Shaping a nanobody against ribosomal protein L30e

How does a binder grip a surface where long, charged side chains alternate with very small nonpolar ones? This site on 50S ribosomal protein L30e from Nitrososphaerota is mostly helical and rich in glutamate and alanine. Burying glutamate strips away its water, while alanine offers little surface to hold. The structures here are predicted, and every verdict on binding is computed from them rather than measured.

Target sequence: MKVLEKVIRDAVAADKYKSGVKEVLQSVKGTKLIIVSKSIDSADRAKLEEQAKAANVAVYEYHGTSVQLGKLCNKPFRITAIAIKSGTAAEIEAIMAEKEAAAAK

Starting nanobody: QVQLQESGGGLVQAGGSLRLSCAASGNISSIIYMGWYRQAPGKEREFVAGIFYTAPSYADSVKGRFTISRDNAKNTVYLQMNSLKPEDTAVYYCAARIGSLGPRYWGQGTQVTVSS

Modelled complex:
């Protein structure tokens, strides 16, 4: 997913993100996109989705583990959840639309 | 639970037009995505067009020919198909998603056949 990787790389490079379940929950307002790993605890996943829905923030479920999400973010540590603070509305909608298109199979 | 009902399929000659409708019912609050997919005989189901919130998107093969629109009052999505080609022949399926992490729901499909 080219747009997703670009948005993540740009946000991480500009320090426009928050990582960690607690940190993401504390900063849902103003977040452009929340990304969660598939290994997220079910209670935390439910909390994130509930707060994101209330704030009209999209949640992208990354297919990999927290280790793999950390690598995607160019970090040497696990990332279970990350709040992306940059990116245009068009980019975020393209990410989510492409995910829906790919899930056709 | 969400139920999706497609309509508007049929037989049309190449160059013609059809308008598909997909009406959603049931627990339809929080539908964030509605879209159209198609499956031709012997092929895998492929994306045609979708609306995520208010943003439409299209497969390259249908850009400029198909238009997706949504009527929120009727919880219905439409696919206007113009300049139809024989390769557009397929069963067209409506899909919807509730919430970013919720399940995806599928309709039963409507046949579109484009004759040369």

Residues are numbered sequentially along each chain, without an antibody numbering scheme. Every substitution is in the binder, and each step is compared with the baseline, the best design so far. The model cannot reliably place the starting nanobody on the target.

What happens with L101A and R104F in the binding loop CDR3? The predicted interface is about the same. A leucine shrinks and a positive side chain becomes aromatic, but placement remains uncertain, leaving no contacts to compare. The baseline stands.

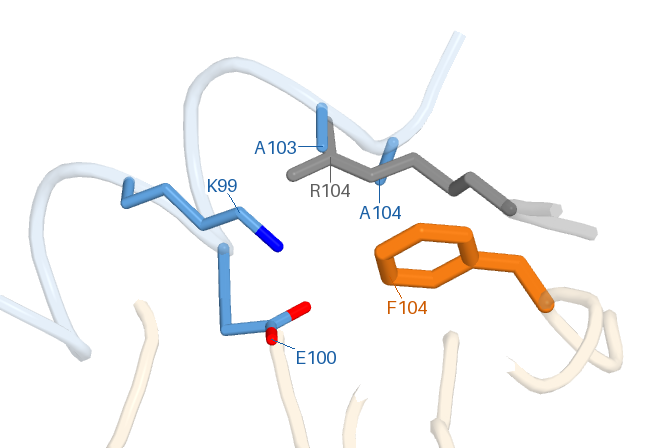
R104F near target K99, E100, A103 and A104, with the old side chain gray, the new one orange and target residues blue. Dashes in these pictures mark polar contacts in a single prediction; the text follows the consensus of the predictions, so the two can differ.

How do R97S and G102L, also in CDR3, fare? The variant is a poorer predicted binder. It gives up a positive charge and a flexible glycine, but neither design docks reliably, so contacts cannot explain the decline.

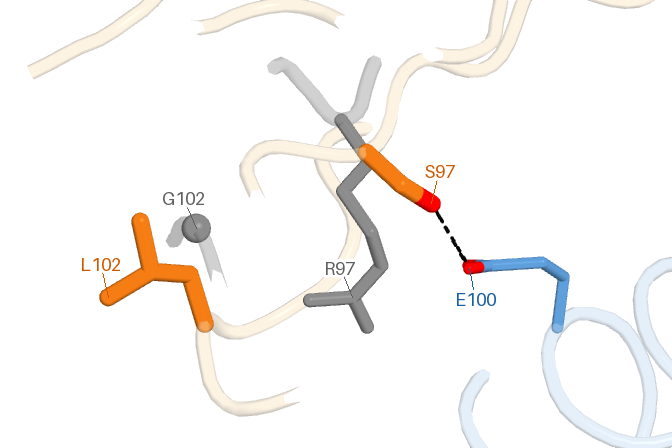
R97S and G102L with target E100.

What follows from I28T in CDR1 and I98T in CDR3? The modelled interface improves, and this becomes the baseline. The nanobody now takes a defined position, although neither threonine keeps a consistent contact with the target. Replacing greasy side chains with smaller polar ones may act indirectly, through loop shape, and the credit belongs to the pair.

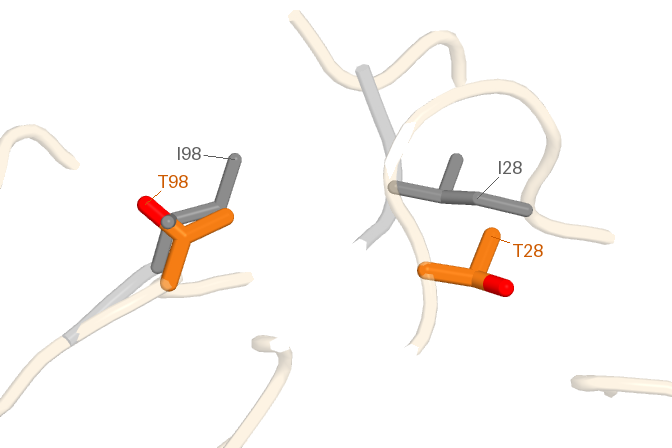
I98T and I28T, with no target residue close enough to be drawn.

What do R97K and S100L do in CDR3? Predicted affinity falls. In the baseline, binder R97 forms a salt bridge with target E100. Binder S100 rests against target V59 and hydrogen-bonds to its backbone, while its own backbone bonds to target E49. The variant has no dependable placement. Lysine keeps the charge but changes its reach and geometry, and leucine lacks a hydroxyl, so either could be responsible.

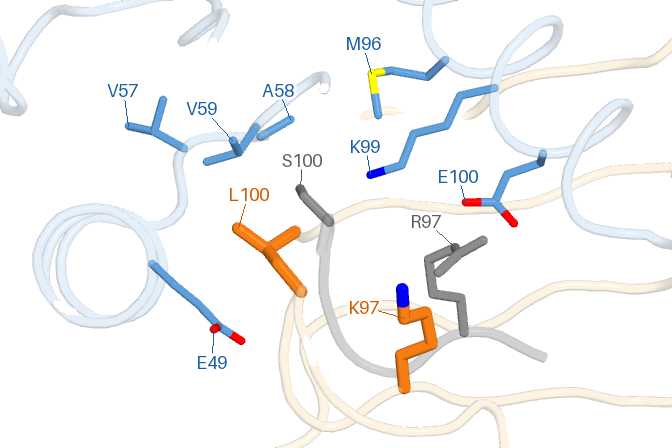
S100L and R97K with target residues including E49, V59 and E100.

What about Y53G in CDR2 with R104P in CDR3? The modelled interface deteriorates sharply, and the docking becomes uncertain. Binder Y53 only grazes target N56 and E93, whereas binder R104 bonds to both the carboxylate and the backbone of target E100 and lies against A103. Proline removes that charge and constrains the loop, making it the likelier cause.

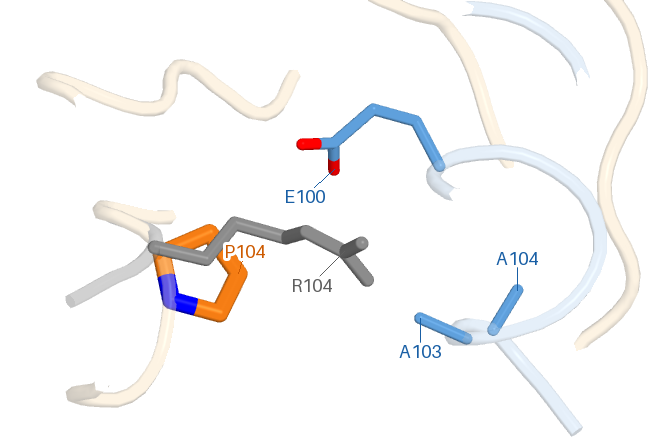
R104P, overlaid on the baseline pose, with target E100, A103 and A104.

How does CDR3 respond to S100N and L101V? This design is much less likely to bind, by the model, which can no longer settle on a position for it. Binder L101 normally lies across target R45, E49 and V59. Valine may be too short to span them, and asparagine may fit poorly where serine meets the target strand.

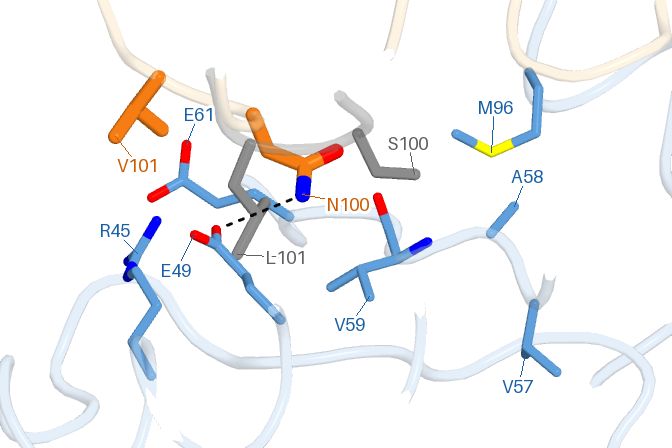
S100N and L101V with target residues including R45, E49 and V59.

What comes of Y53E in CDR2 and S100E in CDR3? Predicted affinity falls steeply, and no clear binding position remains. Binder Y53 sits near target E93, and binder S100 beside target E49. Each substitution therefore brings a negative charge toward another, so repulsion is a plausible explanation.

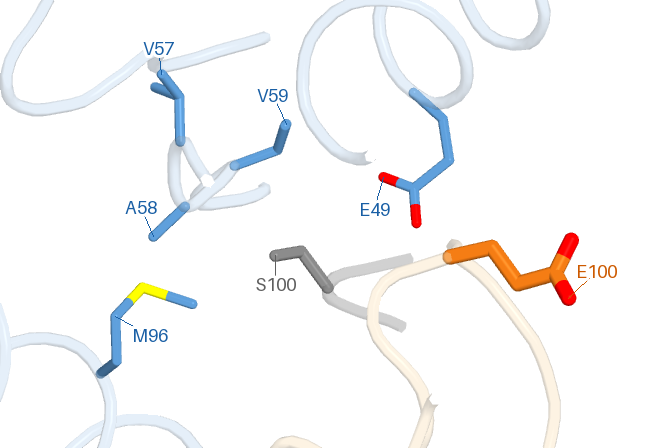
S100E, overlaid on the baseline pose, with target residues including E49 and V59.

Where do Y33F in CDR1 and R104Y in CDR3 lead? The variant is expected to be a weaker binder. Both original side chains meet target E100, Y33 by packing and R104 through a salt bridge and a hydrogen bond. Removing a hydroxyl and a positive charge may leave that glutamate poorly partnered, and the docking turns unreliable.

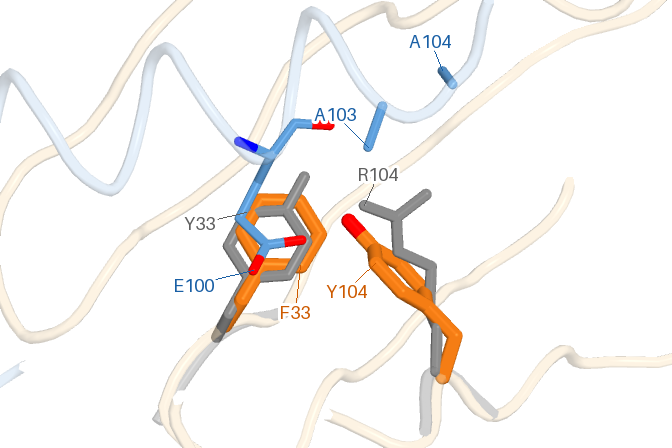
R104Y and Y33F, overlaid on the baseline pose, with target E100, A103 and A104.

What is the effect of T54R and S57A in CDR2? Predicted affinity rises substantially, and both join the baseline. Binder T54 had a hydrogen bond to target E93, while R54 forms a salt bridge with it and also bonds through its own backbone. Binder A57 nestles against target A97, which serine only brushed. Framework residue F47 gains contact with target A104, although binder Y37 and R104 lose their hydrogen bonds to the backbone of target E100. Matching charge to glutamate and methyl to alanine probably outweighs those losses, but the two contributions cannot be separated.

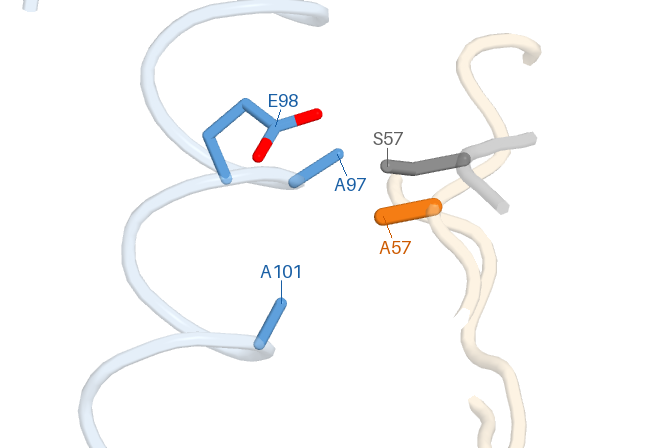
S57A with target A97, E98 and A101.

How do F52H in CDR2 and T98W in CDR3 compare? They give a much poorer predicted binder. Binder F52 covers target E93, M96 and A97, whereas histidine hydrogen-bonds to E93 but lets go of A97. Binder T98 skims target K53, and tryptophan merely skims E49 instead. The nanobody shifts, and although its R104 gains contact with target A103, its F47 leaves A104 and its Y53 leaves E93. The new polar bonds apparently cannot make up for lost packing.

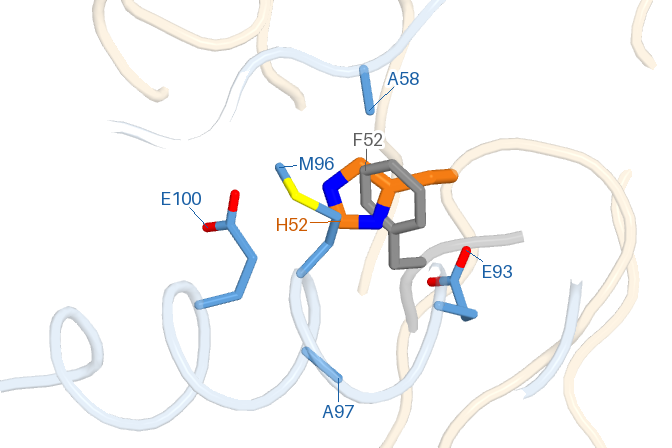
F52H with target A58, E93, M96, A97 and E100.

What results from F52N in CDR2 and L101Y in CDR3? The modelled interface deteriorates greatly, with no trustworthy placement. Asparagine is probably too small and polar to replace the ring over target M96 and A97. Tyrosine may also crowd the spot leucine fills among target R45, E49 and V59.

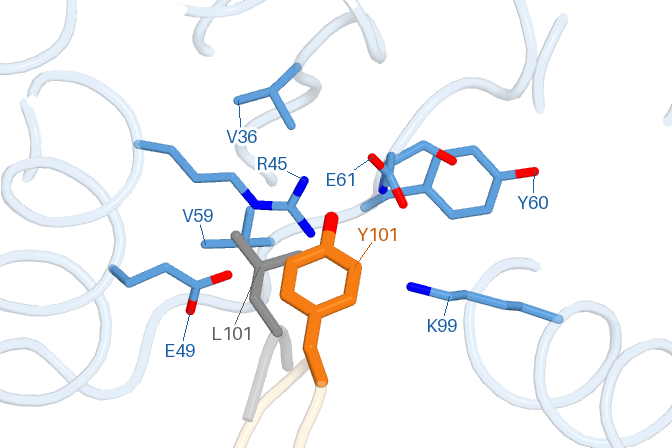
L101Y with target residues including R45, E49, V59 and E61.

What if Y33F in CDR1 is paired with R104S in CDR3? By the model, binding becomes far less likely. Binder Y33 packing and the R104 salt bridge, both at target E100, give way to an uncertain arrangement. Serine has neither arginine's reach nor its charge, though the missing tyrosine hydroxyl could matter too.

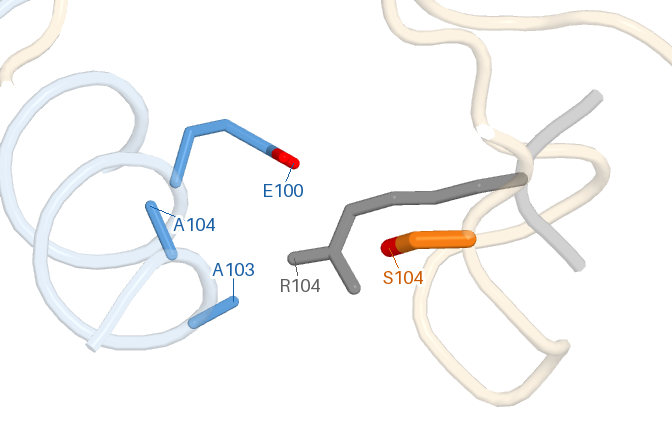
R104S with target E100, A103 and A104.

How do Y33E in CDR1 and R54V in CDR2 turn out? A much weaker binder is expected. Glutamate replaces a ring that lay against target E100, inviting repulsion, and valine cannot form arginine's salt bridge to target E93. Either change could explain why the model loses a definite placement.

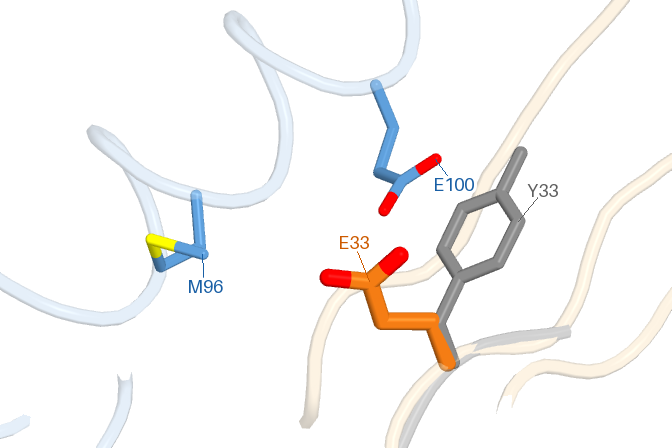
Y33E, overlaid on the baseline pose, with target M96 and E100.

And Y33F in CDR1 together with S100V in CDR3? Predicted affinity drops a long way, and the docking is again unresolved. Each substitution removes a hydroxyl, one beside target E100 and the other where serine bonds to the backbone of target V59. Losing that bond is a reasonable suspect, but Y33F has accompanied other declines and is not cleared.

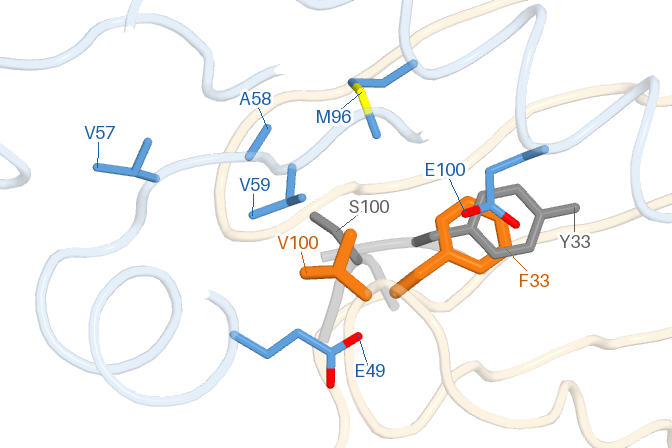
S100V and Y33F with target residues including E49, V59 and E100.

What do A55S and A57D bring to CDR2? The result is a far poorer predicted binder, without a reliable position. The binder's alanines lie against target E93 and A97, respectively. Both replacements are more polar, and aspartate would put a negative charge against a methyl group on an already acidic helix, which is probably costly.

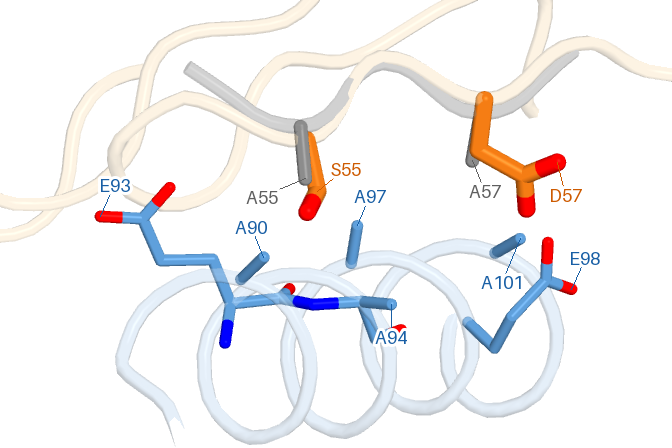
A57D and A55S, overlaid on the baseline pose, with target residues including E93, A97 and E98.

How does the design take A55N in CDR2 and S100P in CDR3? The modelled interface deteriorates markedly. Binder N55 makes only glancing contact with target E93, where alanine sat closely. Binder P100 touches target E49, K53 and V59 and makes a backbone hydrogen bond to K99, but gives up serine's bond to the V59 backbone. Binder R104 picks up target A103, while binder F47 loses A104. The new contacts seem a poor trade for the original fit.

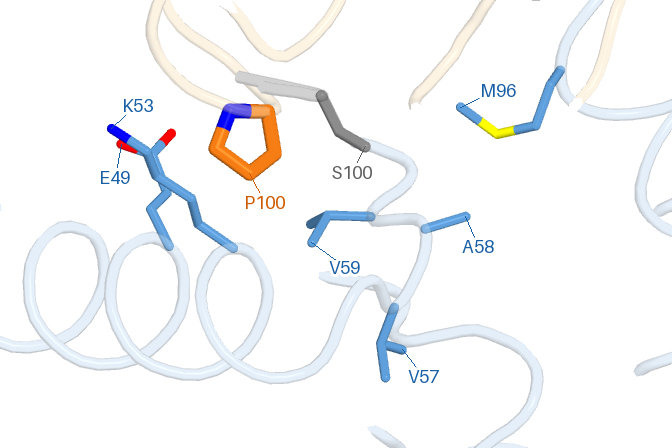
S100P with target residues including E49, K53 and V59.

What happens when CDR2 receives F52M and P56V? Predicted affinity falls considerably. Of target E93, M96 and A97, binder M52 retains only M96. Binder V56 grazes target E93, where proline grazed A97. As the nanobody moves, its F47 slides from target A104 to A97, its Y53 moves from E93 to N56, and its R97 stops packing against E100. Losing a flat ring and a rigid proline may let the loop slip.

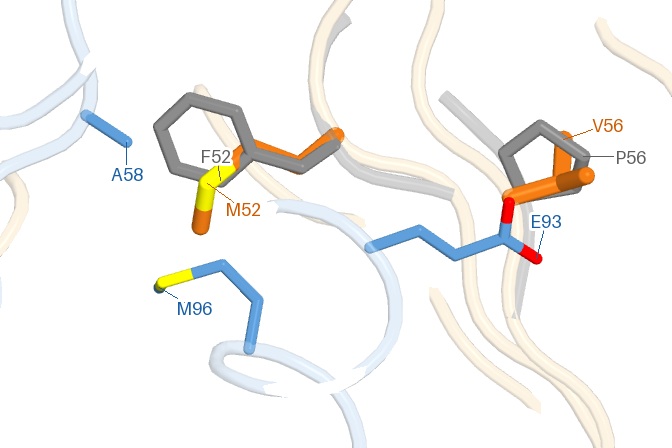
F52M and P56V with target A58, E93 and M96, the old binder overlaid on the new pose.

What is the outcome of F52Y and Y53G in CDR2? The modelled interface improves, giving a new baseline. Binder Y52 keeps phenylalanine's coverage of target E93, M96 and A97, while G53 retains only a light touch on E93. These contacts do not explain the gain. They do suggest that the ring at binder position 53 is dispensable here, and that R104P drove the earlier decline when paired with Y53G.

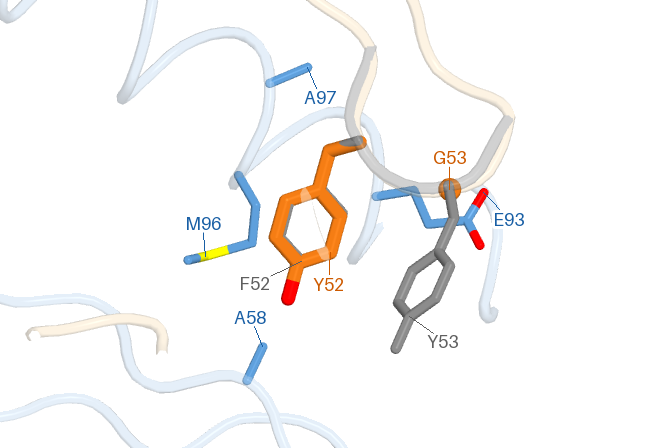
F52Y and Y53G with target A58, E93, M96 and A97.

This design is the best overall and a far better predicted binder than the start, with a confidently modelled interface. It carries I28T, F52Y, Y53G, T54R, S57A and I98T.

Final nanobody: QVQLQESGGGLVQAGGSLRLSCAASGNTSSIIYMGWYRQAPGKEREFVAGIYGRAPAYADSVKGRFTISRDNAKNTVYLQMNSLKPEDTAVYYCAARTGSLGPRYWGQGTQVTVSS

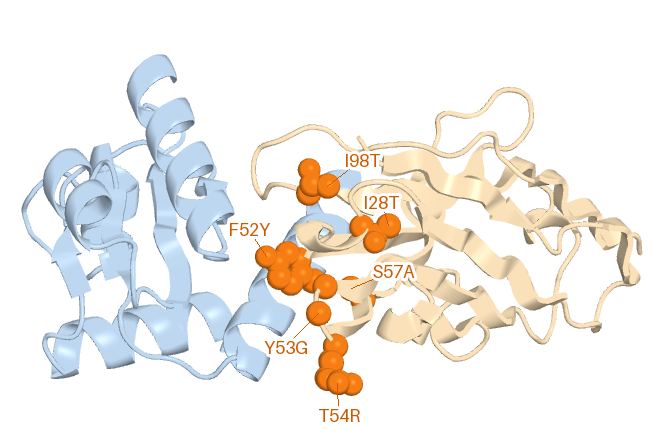
The whole final complex, with the target pale blue, the binder pale orange and side chains that differ from the start as orange spheres.

Because the substitutions came in pairs, the lessons for single positions are inferences. Around target E100, the predictions favor binder R97 and R104 for salt bridges, with Y33 alongside. Further along that helix face, they favor a six-membered aromatic ring at binder 52 over target E93, M96 and A97, and small alanines at binder 55 and 57. They also favor R54 beside target E93, although only its backbone hydrogen bond appears in the final model. Framework F47 adds packing, now against target A101.

At the neighboring patch, the predictions favor binder S100 bonding to the backbone of target V59, L101 lying across target R45, E49, V59 and E61, and G102 offering its backbone to target E49. They disfavor acidic side chains facing the target's glutamates, loss of the binder's interface arginines, replacement of its S100, and smaller polar or flexible side chains in place of its ring at 52.